The target is a bacterial oxidoreductase FAD/NAD(P)-binding protein, or possibly one domain of it.

Target sequence: MKQIPFILQSKNKLTHDVYELVFTVPESIEVQPGQFVMFVLPKSGLKRAYSIAHTDGQTFTFIIKQIEWGLGSTEICSLETGEDIIGMVPLGHFVLRDTPSPKLFIGTGTGFAPLYAMIRALEESQSWVKSHFIFGVREQKDSFYLDELQRIQKKYPTFSFELSLSRENIPWFAHGYVTDFLKNPETVNQFSEFYLCGSPAMVQDTRAKLEELGVPKEQVFFEQY

Starting minibinder sequence: YWPVEERIAFNEKFKKKIIRLLKRAEENPGFFTPKEVKEAKENLALIKSMLKALYAQQEREKQ

Folding the sequences together gives this model.
């Protein structure tokens, strides 16, 4: 673990309250996909953990929801290009396992970030591991990075994804909760590692459903926010 | 590194925002969940404590 400056290179609004922040660091840092940075926020004095959505060791991408009453998320989303903040990196135990096992990723909201890092690591290593990503949000307008997921799916026939909308029924997308994918045991039997990130309710419900279906606990990995 | 005056300004602005949000929650029951209201109240208390420390730092820096 190192404590180093992260210098903001770009900030893009992905939805009404979700931002993509891209930082650079002065020295390359080795990170496992799924790990996070603990930022030390100088104006508020707070420390906040954000999962790394993607990195090459020098450039770090984060997907951050600005919470209206959240002091830390407000401060980090108020950064301007060229400003820096101190981050402690790498941190976290929610990491992609280096196995050929077929992998199911289930994420809601900004729980997308660590799962996307895992998916990008599989893509970049050209591991050809069978994988599927279920990305759950309330409405289509709350989704992001669909063009990136589509790009990966087109290039790597062993990867697929779906967007599940809990509050909309739109013809091209699934409607319901991410756990509805798990109703068919034959679909679940195609995977042997399960990576869950998002709301506590989603993580708890998904873990319960996987246990009901006979999936061993040691094959289910999760981080809730 | 941020000057103490800028840290005070940031936290004072956010304090006003939290007070407005809590007033909206009182005037519109159900607009925020009880958990969200609790979190807002906790953040307000934190900001007040941080501002107290920042004002003390500002006085020391005038020495």

All structures and binding changes described here are computed predictions, not experimental observations.

Variant 1. Gain, loss or no change in predicted binding from Trp2Ala + Phe32Met in the starting binder?

Result: A large gain. The starting design has no reliable placement on the target, whereas this variant does. Binder Ala2 rests against target Pro42, and their backbones share a hydrogen bond. In another binder loop, Met32 lies against target Trp69. Smaller or more flexible side chains may fit better than the original aromatic rings, but neither mutation is tested alone. Both carry forward, and this variant becomes the incumbent, the best design so far.

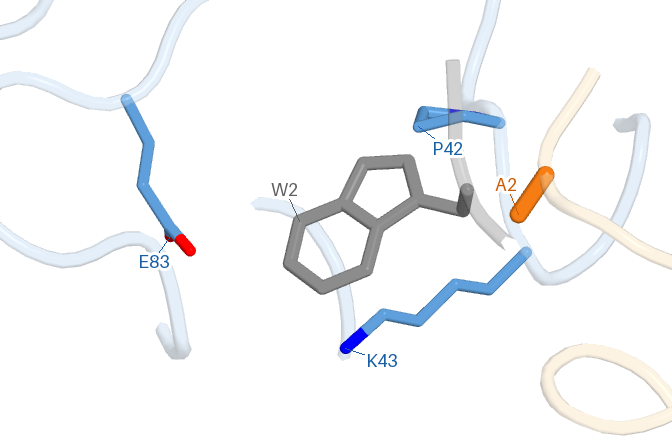
Trp2Ala near target Pro42, Lys43 and Glu83, with the old side chain gray, the new one orange and target residues blue. Throughout, dashed lines are the polar contacts of just the one model drawn; a bond that most other predictions lack is treated as absent in the text.

Variant 2. True or false: Arg7Gly is predicted to weaken binding relative to the incumbent.

Result: True. Arg7, in the binder's first helix, lies along target Lys43 and hydrogen-bonds to the backbone of target Lys43 and Ser44. Glycine only grazes Lys43, and the backbone bond between binder Ala2 and target Pro42 also disappears. The lost bonds probably matter, as may glycine's tendency to loosen a helix. Arg7 stays.

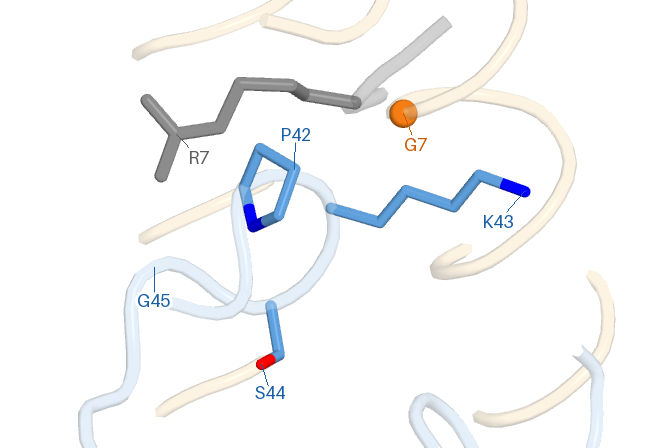
Arg7Gly beside target Pro42, Lys43, Ser44 and Gly45.

Variant 3. Is the Ala40Tyr variant expected to bind less or more avidly than the incumbent?

Result: Far less avidly, in the prediction. Ala40, in the binder's second helix, sits against target Trp69. With tyrosine there, the binder has no dependable bound position, so new contacts cannot be read. A plausible inference is that the bulky ring needs space already occupied by Trp69. Ala40 stays.

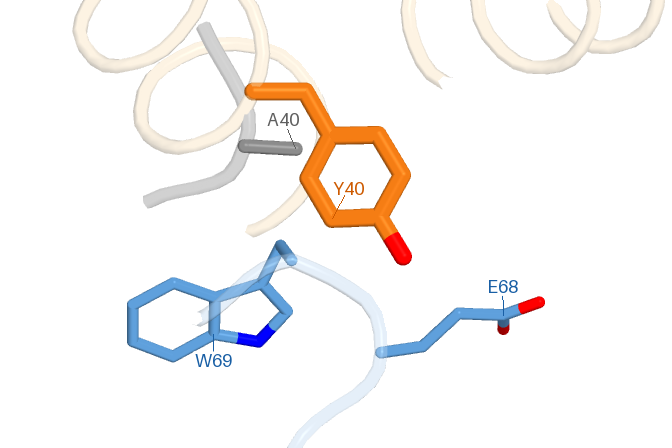
Ala40Tyr with target Glu68 and Trp69.

Variant 4. What's Ile47Val likely to do to binding?

Result: It is predicted to enhance it. Ile47, in the binder's second helix, only brushes target Leu71, and valine, one carbon smaller, makes no consistent target contact in this variant. The contacts do not explain the gain. Val47 joins the incumbent.

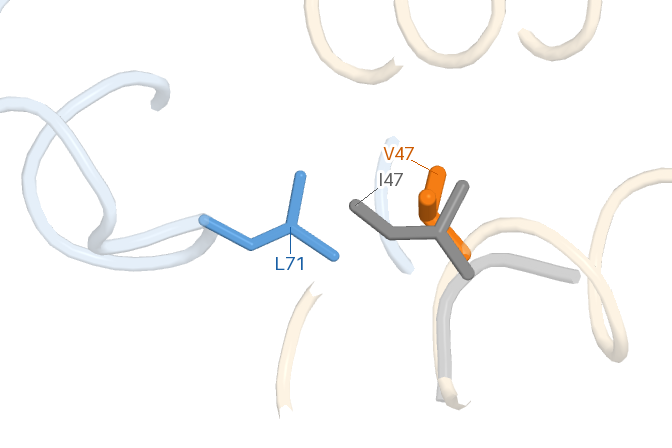
Ile47Val near target Leu71.

Variant 5. Gain, loss or no change from Phe10Asp?

Result: A large predicted loss. Phe10, in the binder's first helix, nestles among target Lys43, Leu71 and Glu75. Aspartate keeps only the packing with Lys43 and brings a negative charge close to the likewise negative Glu75. Binder Phe14 also loses touch with target Thr74. Lost nonpolar packing and charge repulsion probably both contribute. The incumbent stands.

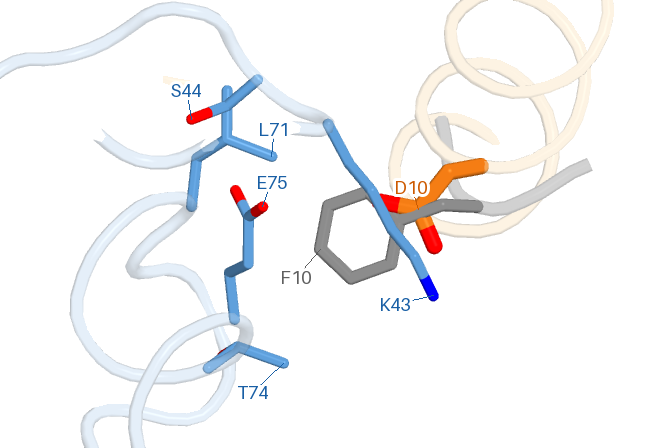
Phe10Asp among target Lys43, Ser44, Leu71, Thr74 and Glu75.

Variant 6. True or false: Asn11Val makes the design a weaker binder in the model.

Result: False, it is predicted to become stronger. Asn11, in the binder's first helix, hydrogen-bonds to the backbone of target Lys43, which valine hardly reaches. Elsewhere, binder Glu6 gains a salt bridge with that lysine, and binder Arg7 bonds to the backbone of target Ser44, a contact that comes and goes between models. These neighbors may more than repay the lost bond. Val11 carries forward.

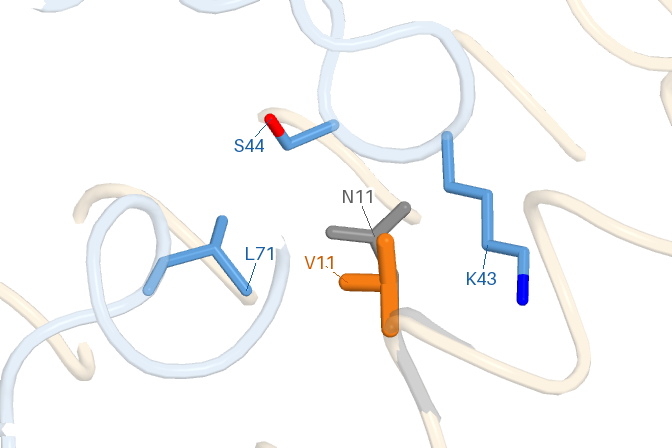
Asn11Val with target Lys43, Ser44 and Leu71.

Variant 7. Does the modelled Met50Ile variant bind less or more avidly than the incumbent?

Result: More avidly, as computed. In the binder's second helix, Met50 touches target Ser44 and Leu71, while isoleucine meets target Leu46 instead. The binder's own Leu46 now also meets target Leu46, binder Tyr1 reaches target Val40, and binder Asn43 leans on target Trp69. Hydrogen bonds from binder Arg7 and Asn43 to the backbone of target Ser44 and Trp69, respectively, are lost. Better nonpolar packing may outweigh them. Ile50 joins the incumbent.

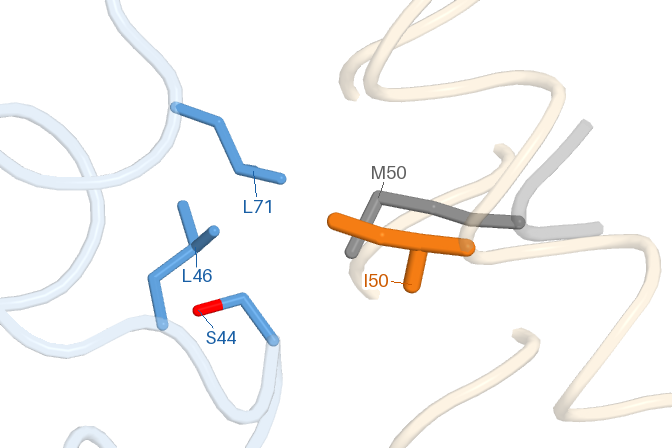
Met50Ile beside target Ser44, Leu46 and Leu71.

Variant 8. What's Tyr1Met + Val11Asn likely to do to binding?

Result: The prediction is enhanced binding. At the binder's N-terminus, Tyr1 touches target Val40, Pro42 and Gly45, whereas methionine keeps only Pro42. Restoring binder Asn11 replaces valine's glancing contacts with the hydrogen bond to the target Lys43 backbone. Binder Phe10 also reaches target Thr74, and binder Asn43 bonds to the backbone of target Trp69 and Leu71. Valine outperforms asparagine in variant 6, so either Met1 supplies the gain or the preference at position 11 depends on its surroundings; this pair cannot settle which. Both mutations carry forward.

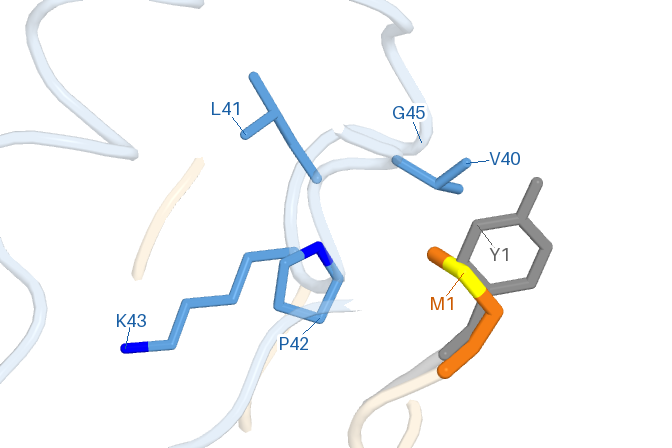
Tyr1Met near target Val40, Leu41, Pro42, Lys43 and Gly45.

Variant 9. Gain, loss or no change from Met1Leu?

Result: Essentially no predicted change. Leucine rests on target Pro42 just as methionine does, and binder Arg7 regains its bond to the target Ser44 backbone without evident benefit. Either nonpolar side chain seems adequate against the proline ring. The incumbent keeps Met1.

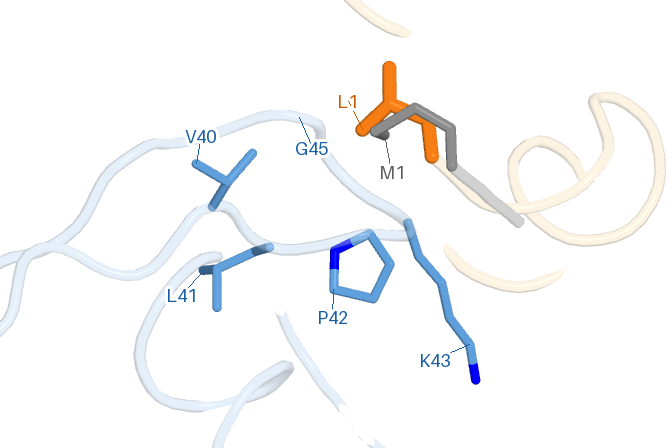
Met1Leu near target Val40, Leu41, Pro42, Lys43 and Gly45.

Variant 10. True or false: Phe10Gln + Asn11Trp weakens predicted binding.

Result: True, and by a wide margin. In the incumbent, Phe10 contacts target Lys43, Leu71, Thr74 and Glu75, while binder Asn11 bonds to the Lys43 backbone. The variant cannot be placed on the target with any certainty. Polar glutamine may be a poor substitute for the ring, and tryptophan may be too large for its site, but their effects cannot be separated. Neither is kept.

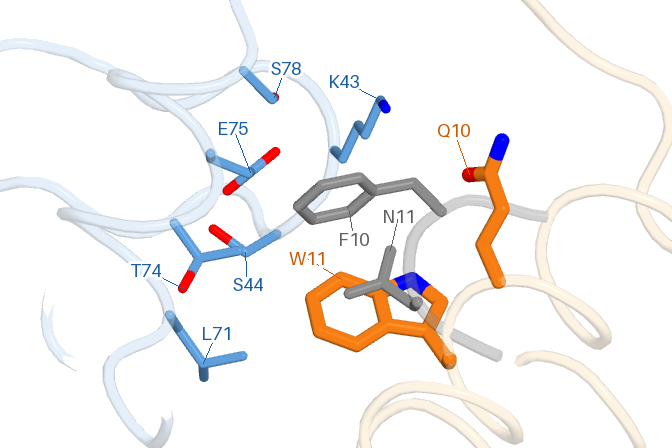
Phe10Gln + Asn11Trp with target Lys43, Ser44, Leu71, Thr74, Glu75 and Ser78.

Variant 11. Would you expect the Phe10Tyr variant to bind less or more avidly than the incumbent?

Result: Less avidly, according to the model. Tyrosine retains phenylalanine's contacts with target Lys43 and Glu75 but loses Leu71 and Thr74. Binder Glu6 no longer packs against target Lys43, and binder Asn43 loses its bond to the target Trp69 backbone, although binder Arg7 gains one to target Ser44. The added hydroxyl may keep the ring from settling against the nonpolar part of the site. Phe10 stays.

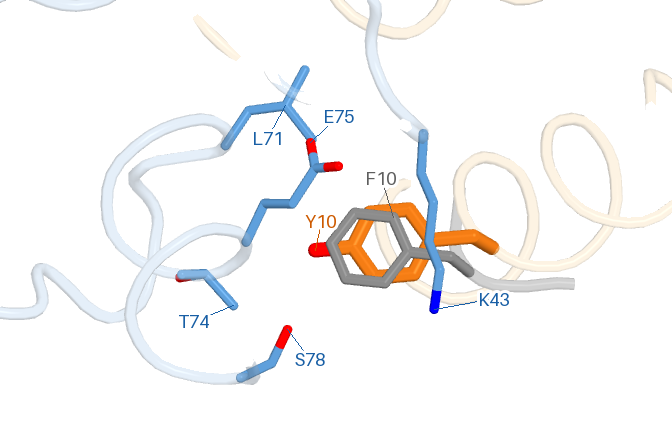
Phe10Tyr among target Lys43, Leu71, Thr74, Glu75 and Ser78.

Variant 12. What's Asn11Arg likely to do to binding?

Result: It is predicted to diminish it greatly. Asparagine bonds to the backbone of target Lys43, while the arginine variant has no trustworthy bound arrangement. A long, positive side chain may crowd this spot or repel the lysine, which would fit the better showing of compact, neutral asparagine and valine. The incumbent keeps Asn11.

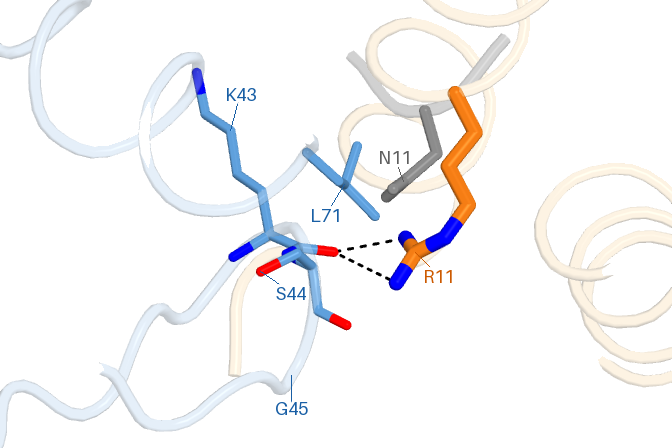
Asn11Arg beside target Lys43, Ser44, Gly45 and Leu71.

Variant 13. Gain, loss or no change from Glu39Leu?

Result: No appreciable change in computed binding. Glu39, in the binder's second helix, hydrogen-bonds to target Trp69. Leucine only skims that residue, and binder Leu21 loses contact with it too. The hydrogen bond therefore appears dispensable, but the incumbent keeps Glu39.

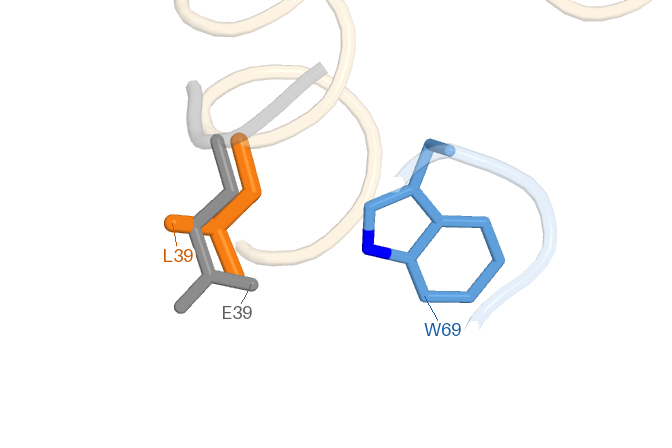
Glu39Leu next to target Trp69.

Variant 14. True or false: Phe10Glu + Ala40Val is expected to make a weaker binder.

Result: True, predicted binding is much weaker. Glutamate at binder position 10 touches target Lys43 but gives up phenylalanine's contacts with Leu71, Thr74 and Glu75. Valine at binder position 40 sits against target Trp69, as alanine does. The contacts and the Phe10Asp result cast suspicion on position 10, though a cost from valine cannot be excluded. Neither mutation is kept.

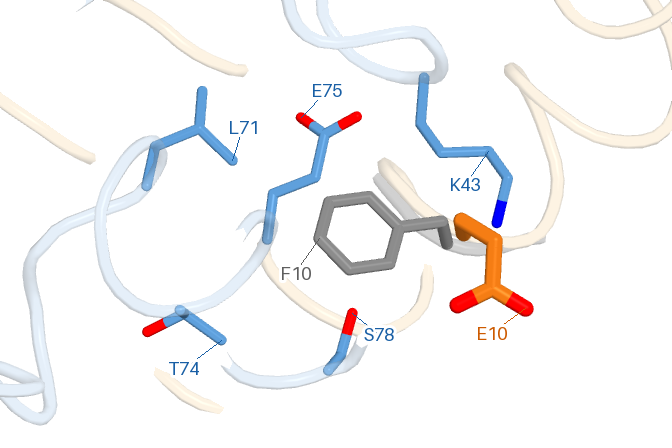
Phe10Glu among target Lys43, Leu71, Thr74, Glu75 and Ser78.

Variant 15. Is the Met32Ile variant predicted to bind less or more avidly than the incumbent?

Result: About equally avidly in the model. Binder Met32 lies against target Trp69, whereas isoleucine makes only a marginal contact, and binder Leu21 loses its contact with Trp69 as well. This edge of the interface seems to tolerate looser packing. Met32 stays.

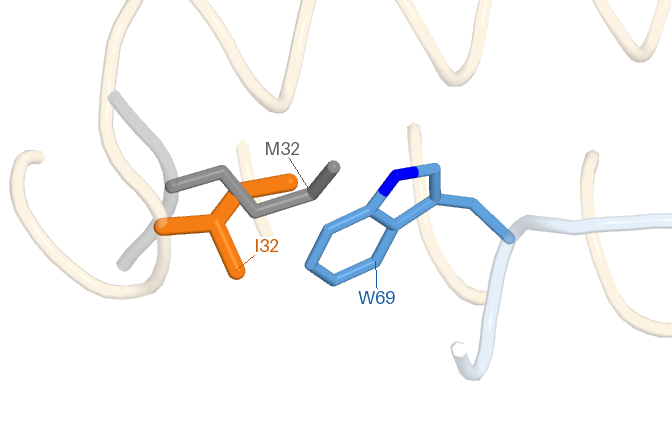
Met32Ile next to target Trp69.

Variant 16. What's Phe10Lys likely to do to binding?

Result: It is predicted to diminish it sharply. Phenylalanine's seat among target Lys43, Leu71, Thr74 and Glu75 gives way to no convincing placement at all. Lysine could in principle pair with Glu75, but it would also lie near positive Lys43. Since variants with either charge at this position fare badly, losing the nonpolar ring is the likeliest shared cause. The incumbent stands.

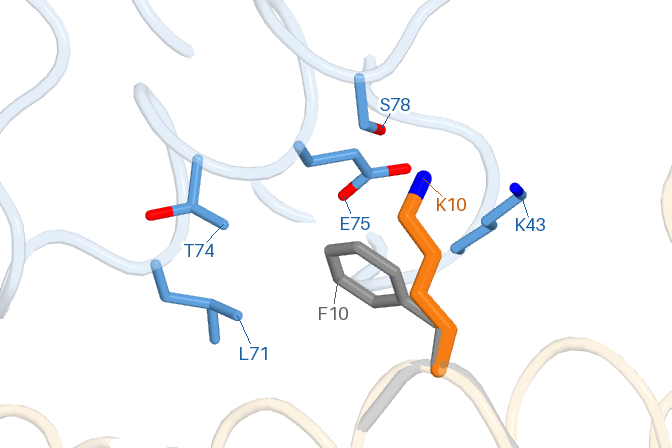
Phe10Lys, laid onto the incumbent's pose, with target Lys43, Leu71, Thr74, Glu75 and Ser78.

The best design overall is variant 8, which is predicted to bind far better than the start. It carries Tyr1Met + Trp2Ala + Phe32Met + Ile47Val + Met50Ile, with position 11 back at its original asparagine.

Final sequence: MAPVEERIAFNEKFKKKIIRLLKRAEENPGFMTPKEVKEAKENLALVKSILKALYAQQEREKQ

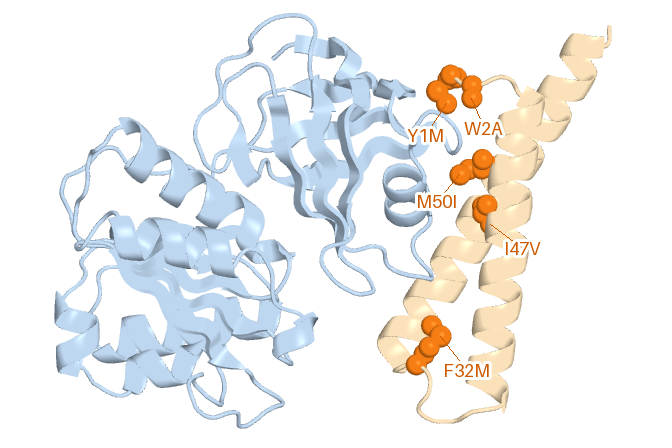
The final complex, with the target pale blue, the binder pale orange and side chains that differ from the start as orange spheres.

The predictions favor a binder that grips two neighboring stretches of this target, Pro42 to Leu46 and Glu68 to Glu75. Binder Phe10 bridges them, and its unsubstituted aromatic ring is preferred even over tyrosine. Binder Phe14 extends the packing across target Trp69, Gly70, Leu71 and Thr74.

Along the first stretch, the favored binder places methionine or leucine at position 1, and Ala2, against target Pro42. It engages target Lys43 through a salt bridge from Glu6 and a hydrogen bond from Arg7 to the backbone, with compact, neutral asparagine or valine at position 11. Branched, nonpolar Ile50 suits target Leu46.

Along the second stretch, binder Ile18, Leu21, Met32, Glu36 and a small Ala40 surround target Trp69. Binder Asn43 bonds to the nearby target backbone, and Val47 touches target Leu71 in the final model. Binder positions 32 and 39 tolerate isoleucine and leucine, respectively. The predictions argue against charged or polar side chains at binder position 10, glycine at 7, arginine at 11 and a bulky ring at 40.